# Minibinder designs against a Nitrososphaeria demethylmenaquinone methyltransferase

Target sequence: MYLNDNQPPIILVLDDIHDMDMTMGVKLAQSFFNKNNSRSYDRLVKLATLGQDLIWKKKLVERVPKRSLVLEMACGTGILTSLLKQNYNKVYGIDLTFEYLYELGEKKIDIDSINGSAEFLPFQNGYFDCIVASYLPKYVDLKILVSECQRVLKKKGLLILHDFTYPKRLVYQLVWKIYFRIIKTLWRLDVRWANVFNGLDKLIINNHWDLKINSILESHGFVNIHRQYQTFETSAIISAFKDE

Starting binder: MRRFFSRLAPALFPPSDRPAQEAGRRRLEETARRSGVAFVQAERTEEGVLVALYDREGRRLDAALFPAD

All structures and binding effects described here were predicted by computation, not measured in a laboratory.

## 1. Binder positions 39 and 41

With threonine in place of Phe39 and leucine in place of Gln41, predicted binding was far weaker than for the starting binder, which remained the template. No reliable complex emerged. On the binder's first strand, Phe39 had contacted target Phe98, Leu101 and Tyr102, and Gln41 had donated or accepted a hydrogen bond at target Asn115, which leucine's side chain cannot do.

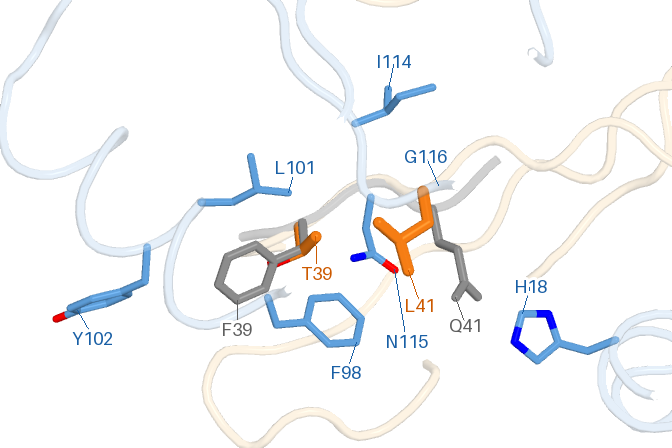
Thr39 and Leu41 overlaid on the earlier pose near target Phe98 and Asn115, with old side chains gray, new ones orange and target residues blue. Only one of the repeated predictions is pictured each time, with dashes for its possible hydrogen bonds; the text counts only contacts that most of the models share.

## 2. Positions 8 and 60

Lysine in place of Leu8 and histidine in place of Arg60 greatly underperformed in silico, leaving the binding mode uncertain. Leu8, in the first helix, had rested against target Tyr92, Asp112 and Ile114, a largely nonpolar site that may disfavor charge. Loop residue Arg60 had formed a salt bridge with target Asp15.

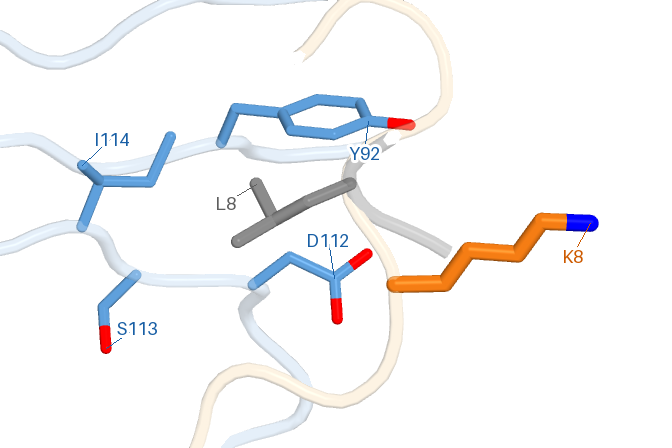
Lysine in place of Leu8, with target Tyr92, Asp112 and Ile114.

## 3. Positions 8 and 20

Arginine in place of Leu8, with tyrosine in place of Ala20, made predicted binding much weaker and prevented a dependable placement. Ala20, in the second helix, had no stable target contact, so suspicion again fell on replacing the hydrophobic Leu8.

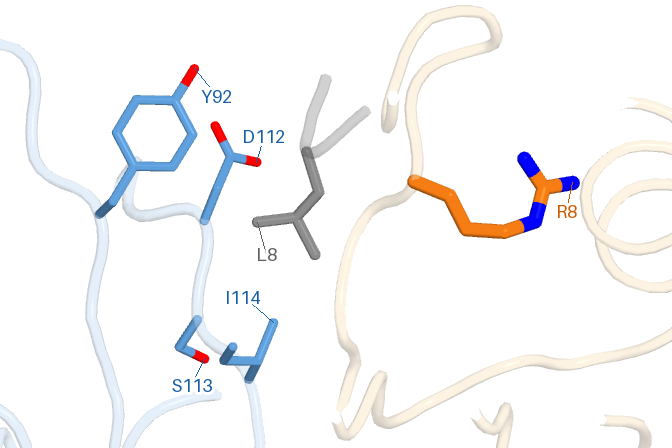
Arg8 overlaid on the earlier pose near target Tyr92 and Ile114.

## 4. Positions 42 and 44

The design with valine in place of Ala42 and serine in place of Arg44 underperformed badly in silico and had no well-defined pose. Both original strand residues had made backbone hydrogen bonds, to target Asn115 and Phe120 respectively. Valine may have crowded target Pro122, while serine could not reproduce the salt bridge from Arg44 to target Glu148.

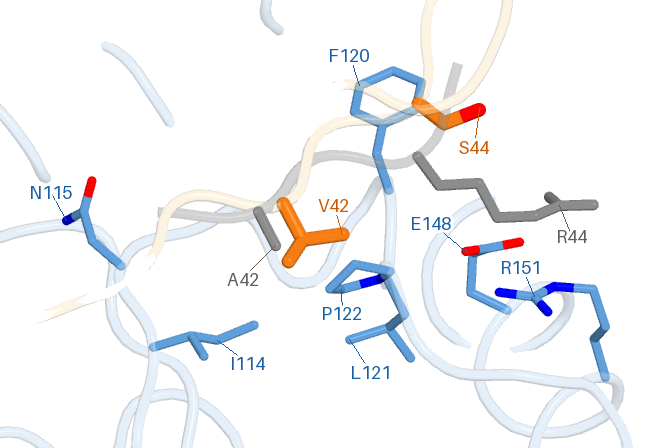
Val42 and Ser44 overlaid on the earlier pose near target Pro122 and Glu148.

## 5. Positions 14 and 40

Leucine in place of Pro14 and glutamine in place of Val40 gave far weaker predicted binding, without a credible complex. Pro14 had touched target Gln124 from a loop, and Val40 had lain against target Ile114 while pairing with the Asn115 backbone. Either a looser loop or a more polar strand could have been responsible.

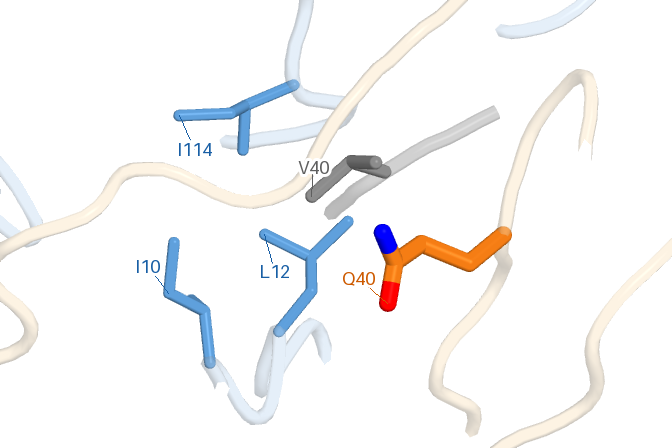
Glutamine in place of Val40, with target Ile10, Leu12 and Ile114.

## 6. Positions 45 and 50

Tyrosine in place of Thr45 and methionine in place of Leu50 left predicted binding about the same, and the template was kept. Tyr45 gained contact with target Ile17 and Met20, whereas second-strand position 50 lost target Leu14 and Ile17. The binder shifted, and the gains and losses may have cancelled.

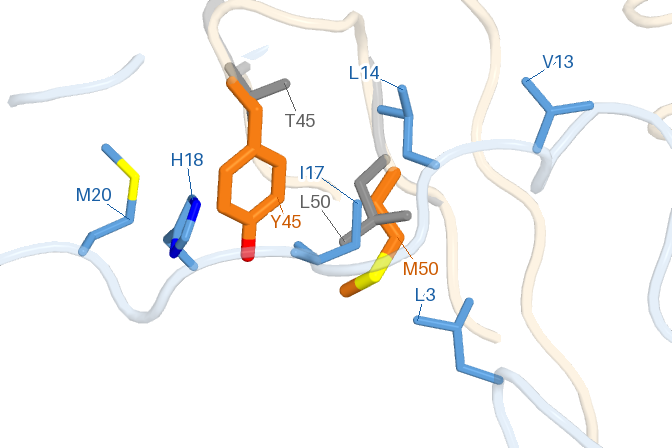
Tyr45 and Met50, with target Leu14, Ile17 and Met20.

## 7. Positions 4 and 39

With glycine in place of Phe4 and histidine in place of Phe39, the design roughly matched the template in silico and was not adopted. Position 4 lost target Asp112. His39 lost target Leu101 but still met Phe98 and Tyr102, suggesting that a smaller aromatic ring could serve there.

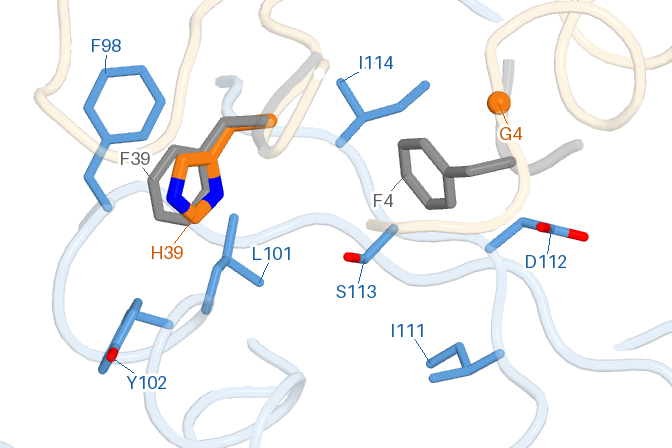
Gly4 and His39, with target Asp112, Phe98 and Tyr102.

## 8. Positions 43 and 57

Phenylalanine in place of Glu43 and arginine in place of Glu57 outperformed the template in silico, and both were carried forward. Glu43 had only grazed the target, whereas Phe43 lay against target Met20, Gly116 and Ser117, and binder Val49 gained target Pro122. Added nonpolar coverage was a plausible cause, although loop residue Arg57 could have contributed without a lasting contact.

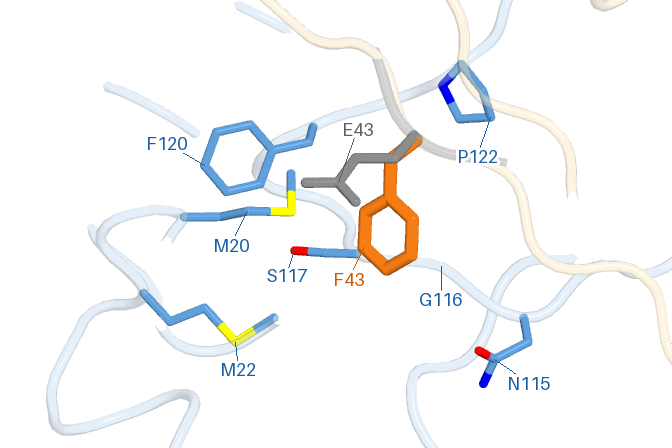
Phenylalanine in place of Glu43, with target Met20, Gly116 and Ser117.

## 9. Positions 43 and 64

Predicted binding became far weaker with proline in place of Phe43 and lysine in place of Ala64. The binder could not be placed reliably. Proline removed the ring covering target Gly116 and Ser117 and may have distorted the strand; Ala64, in the third strand, had made no persistent target contact.

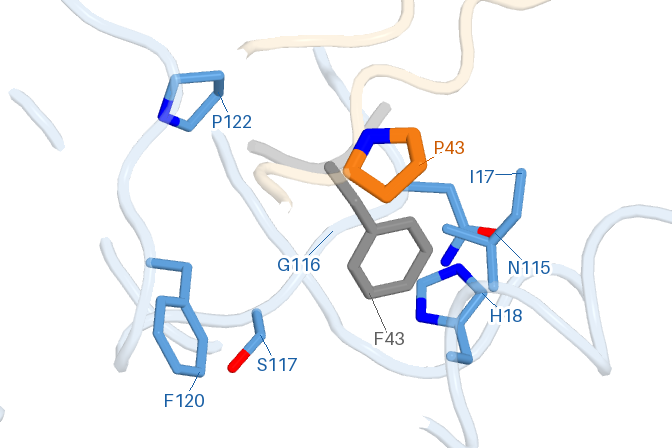
Proline in place of Phe43, with target Gly116, Ser117 and Phe120.

## 10. Positions 40 and 49

Tryptophan in place of Val40 and tyrosine in place of Val49 underperformed by a wide margin in silico, yielding no trustworthy pose. The valines had touched target Ile114 and Pro122 respectively, where there may have been too little room for large rings.

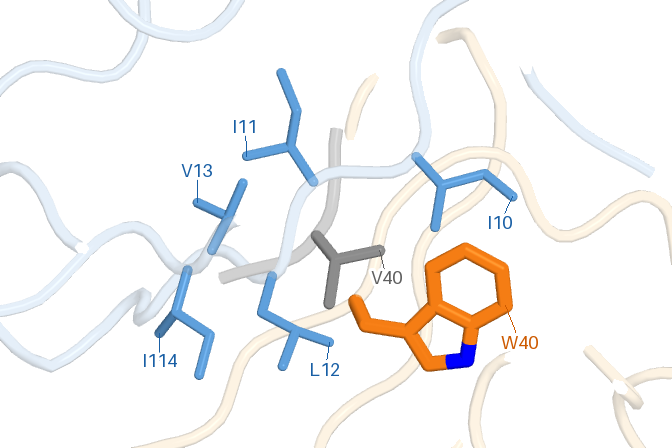
Tryptophan in place of Val40, with target Ile10, Leu12 and Ile114.

## 11. Positions 40 and 42

For proline in place of Val40 and leucine in place of Ala42, predicted binding was much weaker and the complex unresolved. Both original residues had paired with the backbone of target Asn115. Proline lacks an amide hydrogen for such pairing, and leucine may have been too bulky beside target Pro122.

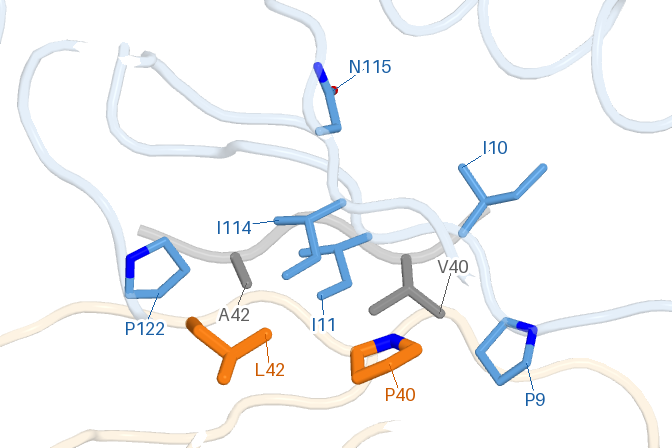
Pro40 and Leu42, with target Ile114, Asn115 and Pro122.

## 12. Positions 24 and 46

Leucine in place of Gly24 and arginine in place of Glu46 gave stronger predicted binding, and this design became the template. Leu24 only brushed target Tyr2, and loop residue Arg46 had no stable contact. As the pose shifted, binder Leu50 and Ala63 gained target Leu14 and Ile10 respectively, while Phe43 lost target Met20. These contacts did not clearly explain the gain; leucine may have stabilized the second helix.

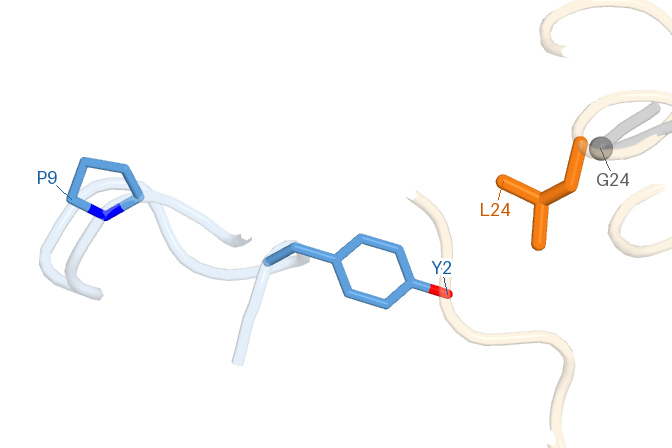
Leucine in place of Gly24, with target Tyr2 and Pro9.

## 13. Positions 44 and 60

Lysine in place of Arg44 and asparagine in place of Arg60 markedly underperformed in silico. Lys44 formed a salt bridge with target Glu148 but lost the backbone bond to target Phe120 and stayed near the like-charged Arg151. Position 60 lost target Ile11, and in the shifted pose binder Phe39 and Leu50 lost target Leu101 and Leu14. The salt bridge apparently could not compensate.

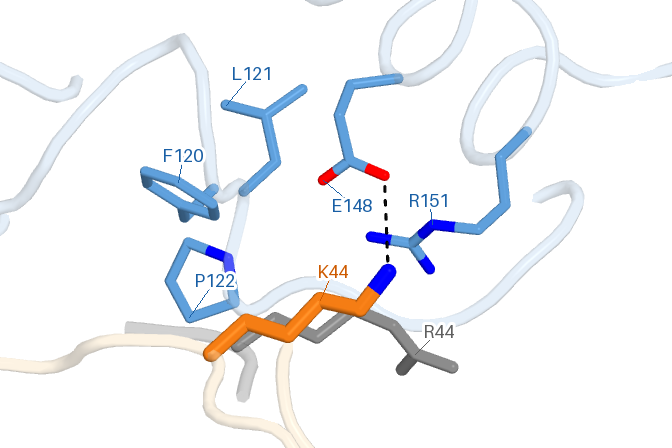
Lysine in place of Arg44, with target Phe120, Glu148 and Arg151.

## 14. Positions 42 and 43

With glutamine in place of Ala42 and tyrosine in place of Phe43, predicted binding was far weaker and no convincing pose remained. Ala42 had sat against target Pro122, and Phe43 against target His18, Gly116 and Ser117. Crowding at position 42 was again plausible, although the added tyrosine hydroxyl could also have interfered.

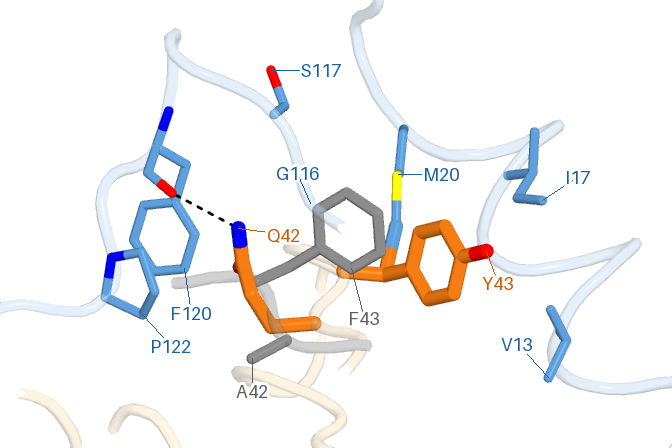
Gln42 and Tyr43, with target Gly116, Ser117 and Pro122.

## 15. Positions 4 and 10

The design with leucine in place of Phe4 and aspartate in place of Pro10 outperformed the template in silico and replaced it. Leu4 restored contact with target Asp112, and Asp10 kept the backbone bond to target Gln124. The pose shifted: binder Leu12 reached target Ile114, and Leu12 and Phe13 gained backbone bonds to Gln124. These gains seemingly outweighed the loss of binder Arg7's salt bridge to target Asp110 and of the Val40 and Leu50 contacts with target Ile114 and Leu14.

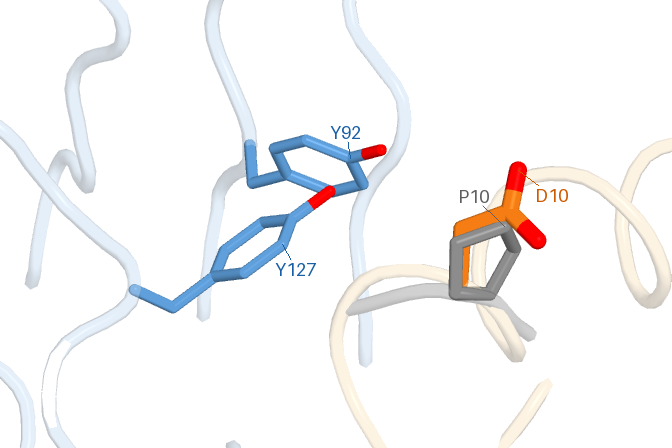
Aspartate in place of Pro10, with target Tyr92 and Tyr127.

## 16. Positions 40 and 49

Isoleucine in place of both Val40 and Val49 weakened predicted binding. Ile49 kept target Pro122 and Ile40 reached target Ile114, but binder Leu12 lost both Ile114 and its backbone bond to target Gln124. The larger residue at position 40 may have displaced it.

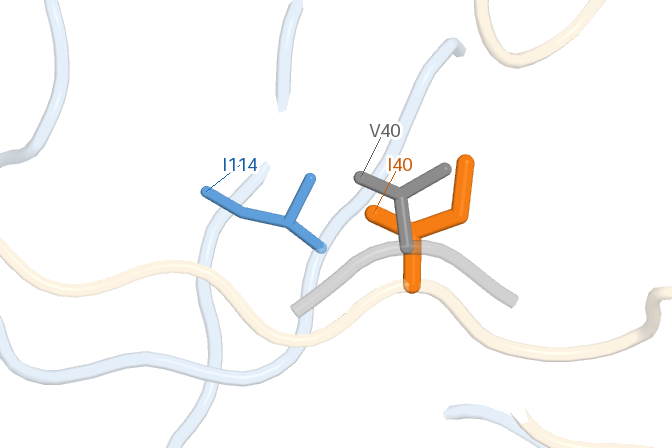
Isoleucine in place of Val40, beside target Ile114.

## 17. Positions 40 and 60

Isoleucine in place of Val40, with glutamate in place of Arg60, underperformed in silico. Ile40 again met target Ile114 while binder Leu12 lost the same contacts, supporting the idea of competition. Position 60 also lost target Val13 and a salt bridge to target Asp16. New contacts from binder Arg44 to target Glu148 and Thr45 to target Ile17 did not suffice.

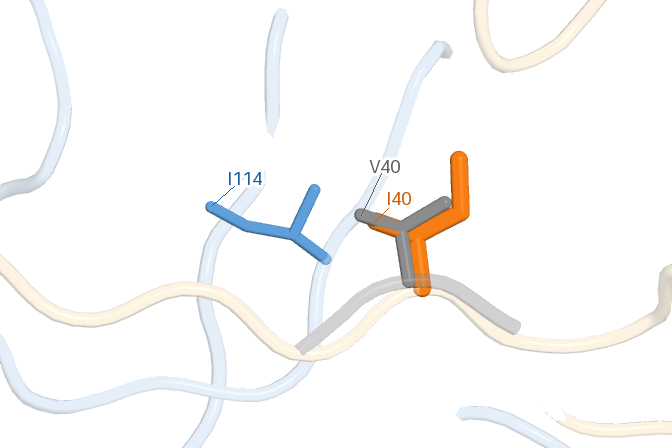
Ile40 and the original valine, with target Ile114.

## 18. Positions 8 and 12

Asparagine in place of Leu8 and lysine in place of Leu12 produced far weaker predicted binding and an indeterminate pose. Together, these helix leucines had covered target Tyr92, Ile114, Pro122 and Phe123, a hydrophobic surface probably ill suited to polar replacements.

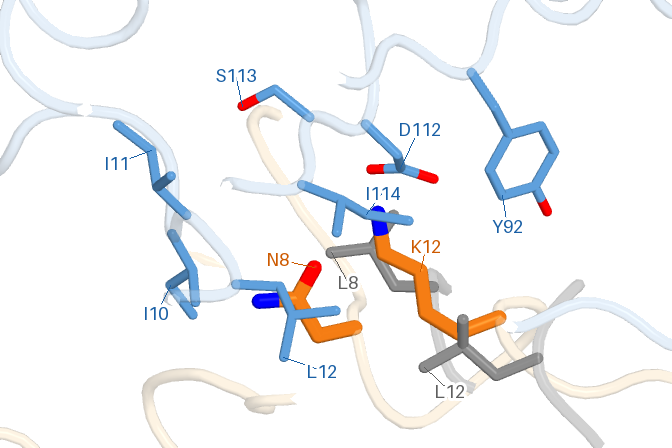
Asn8 and Lys12, with target Tyr92, Asp112 and Ile114.

## Final design and target preferences

Design 15 was the best overall, far outperforming the starting binder in silico with a confidently modelled interface. It carried the mutations to Leu4, Asp10, Leu24, Phe43, Arg46 and Arg57.

Final binder: MRRLFSRLADALFPPSDRPAQEALRRRLEETARRSGVAFVQAFRTREGVLVALYDRRGRRLDAALFPAD

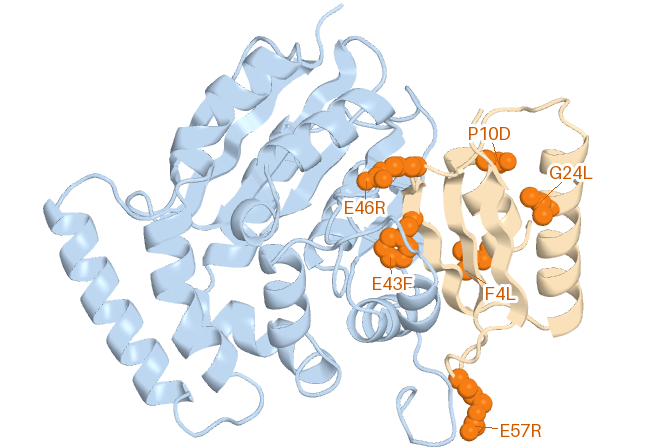
The final complex, with the target pale blue, the binder pale orange and mutated side chains as orange spheres.

Because mutations came in pairs, preferences at single positions were inferred. The predictions favored a first helix with nonpolar Leu8, Ala11 and Leu12 over target Tyr92, Ile114 and Phe123, Arg7 beside target Asp112, and backbone bonds from binder residues 10–13 to target Gln124.

They also favored a strand pairing with target Asn115 and Phe120. This carried an aromatic ring at position 39, compact Val40 and Ala42, hydrogen-bonding Gln41, Phe43 over target Gly116 and Ser117, and Arg44. Every design that replaced binder Arg60, finally paired with target Asp16, fared worse. The predictions argued against polar residues at positions 8 and 12, anything larger than valine at 40 or alanine at 42, and proline within the pairing strand.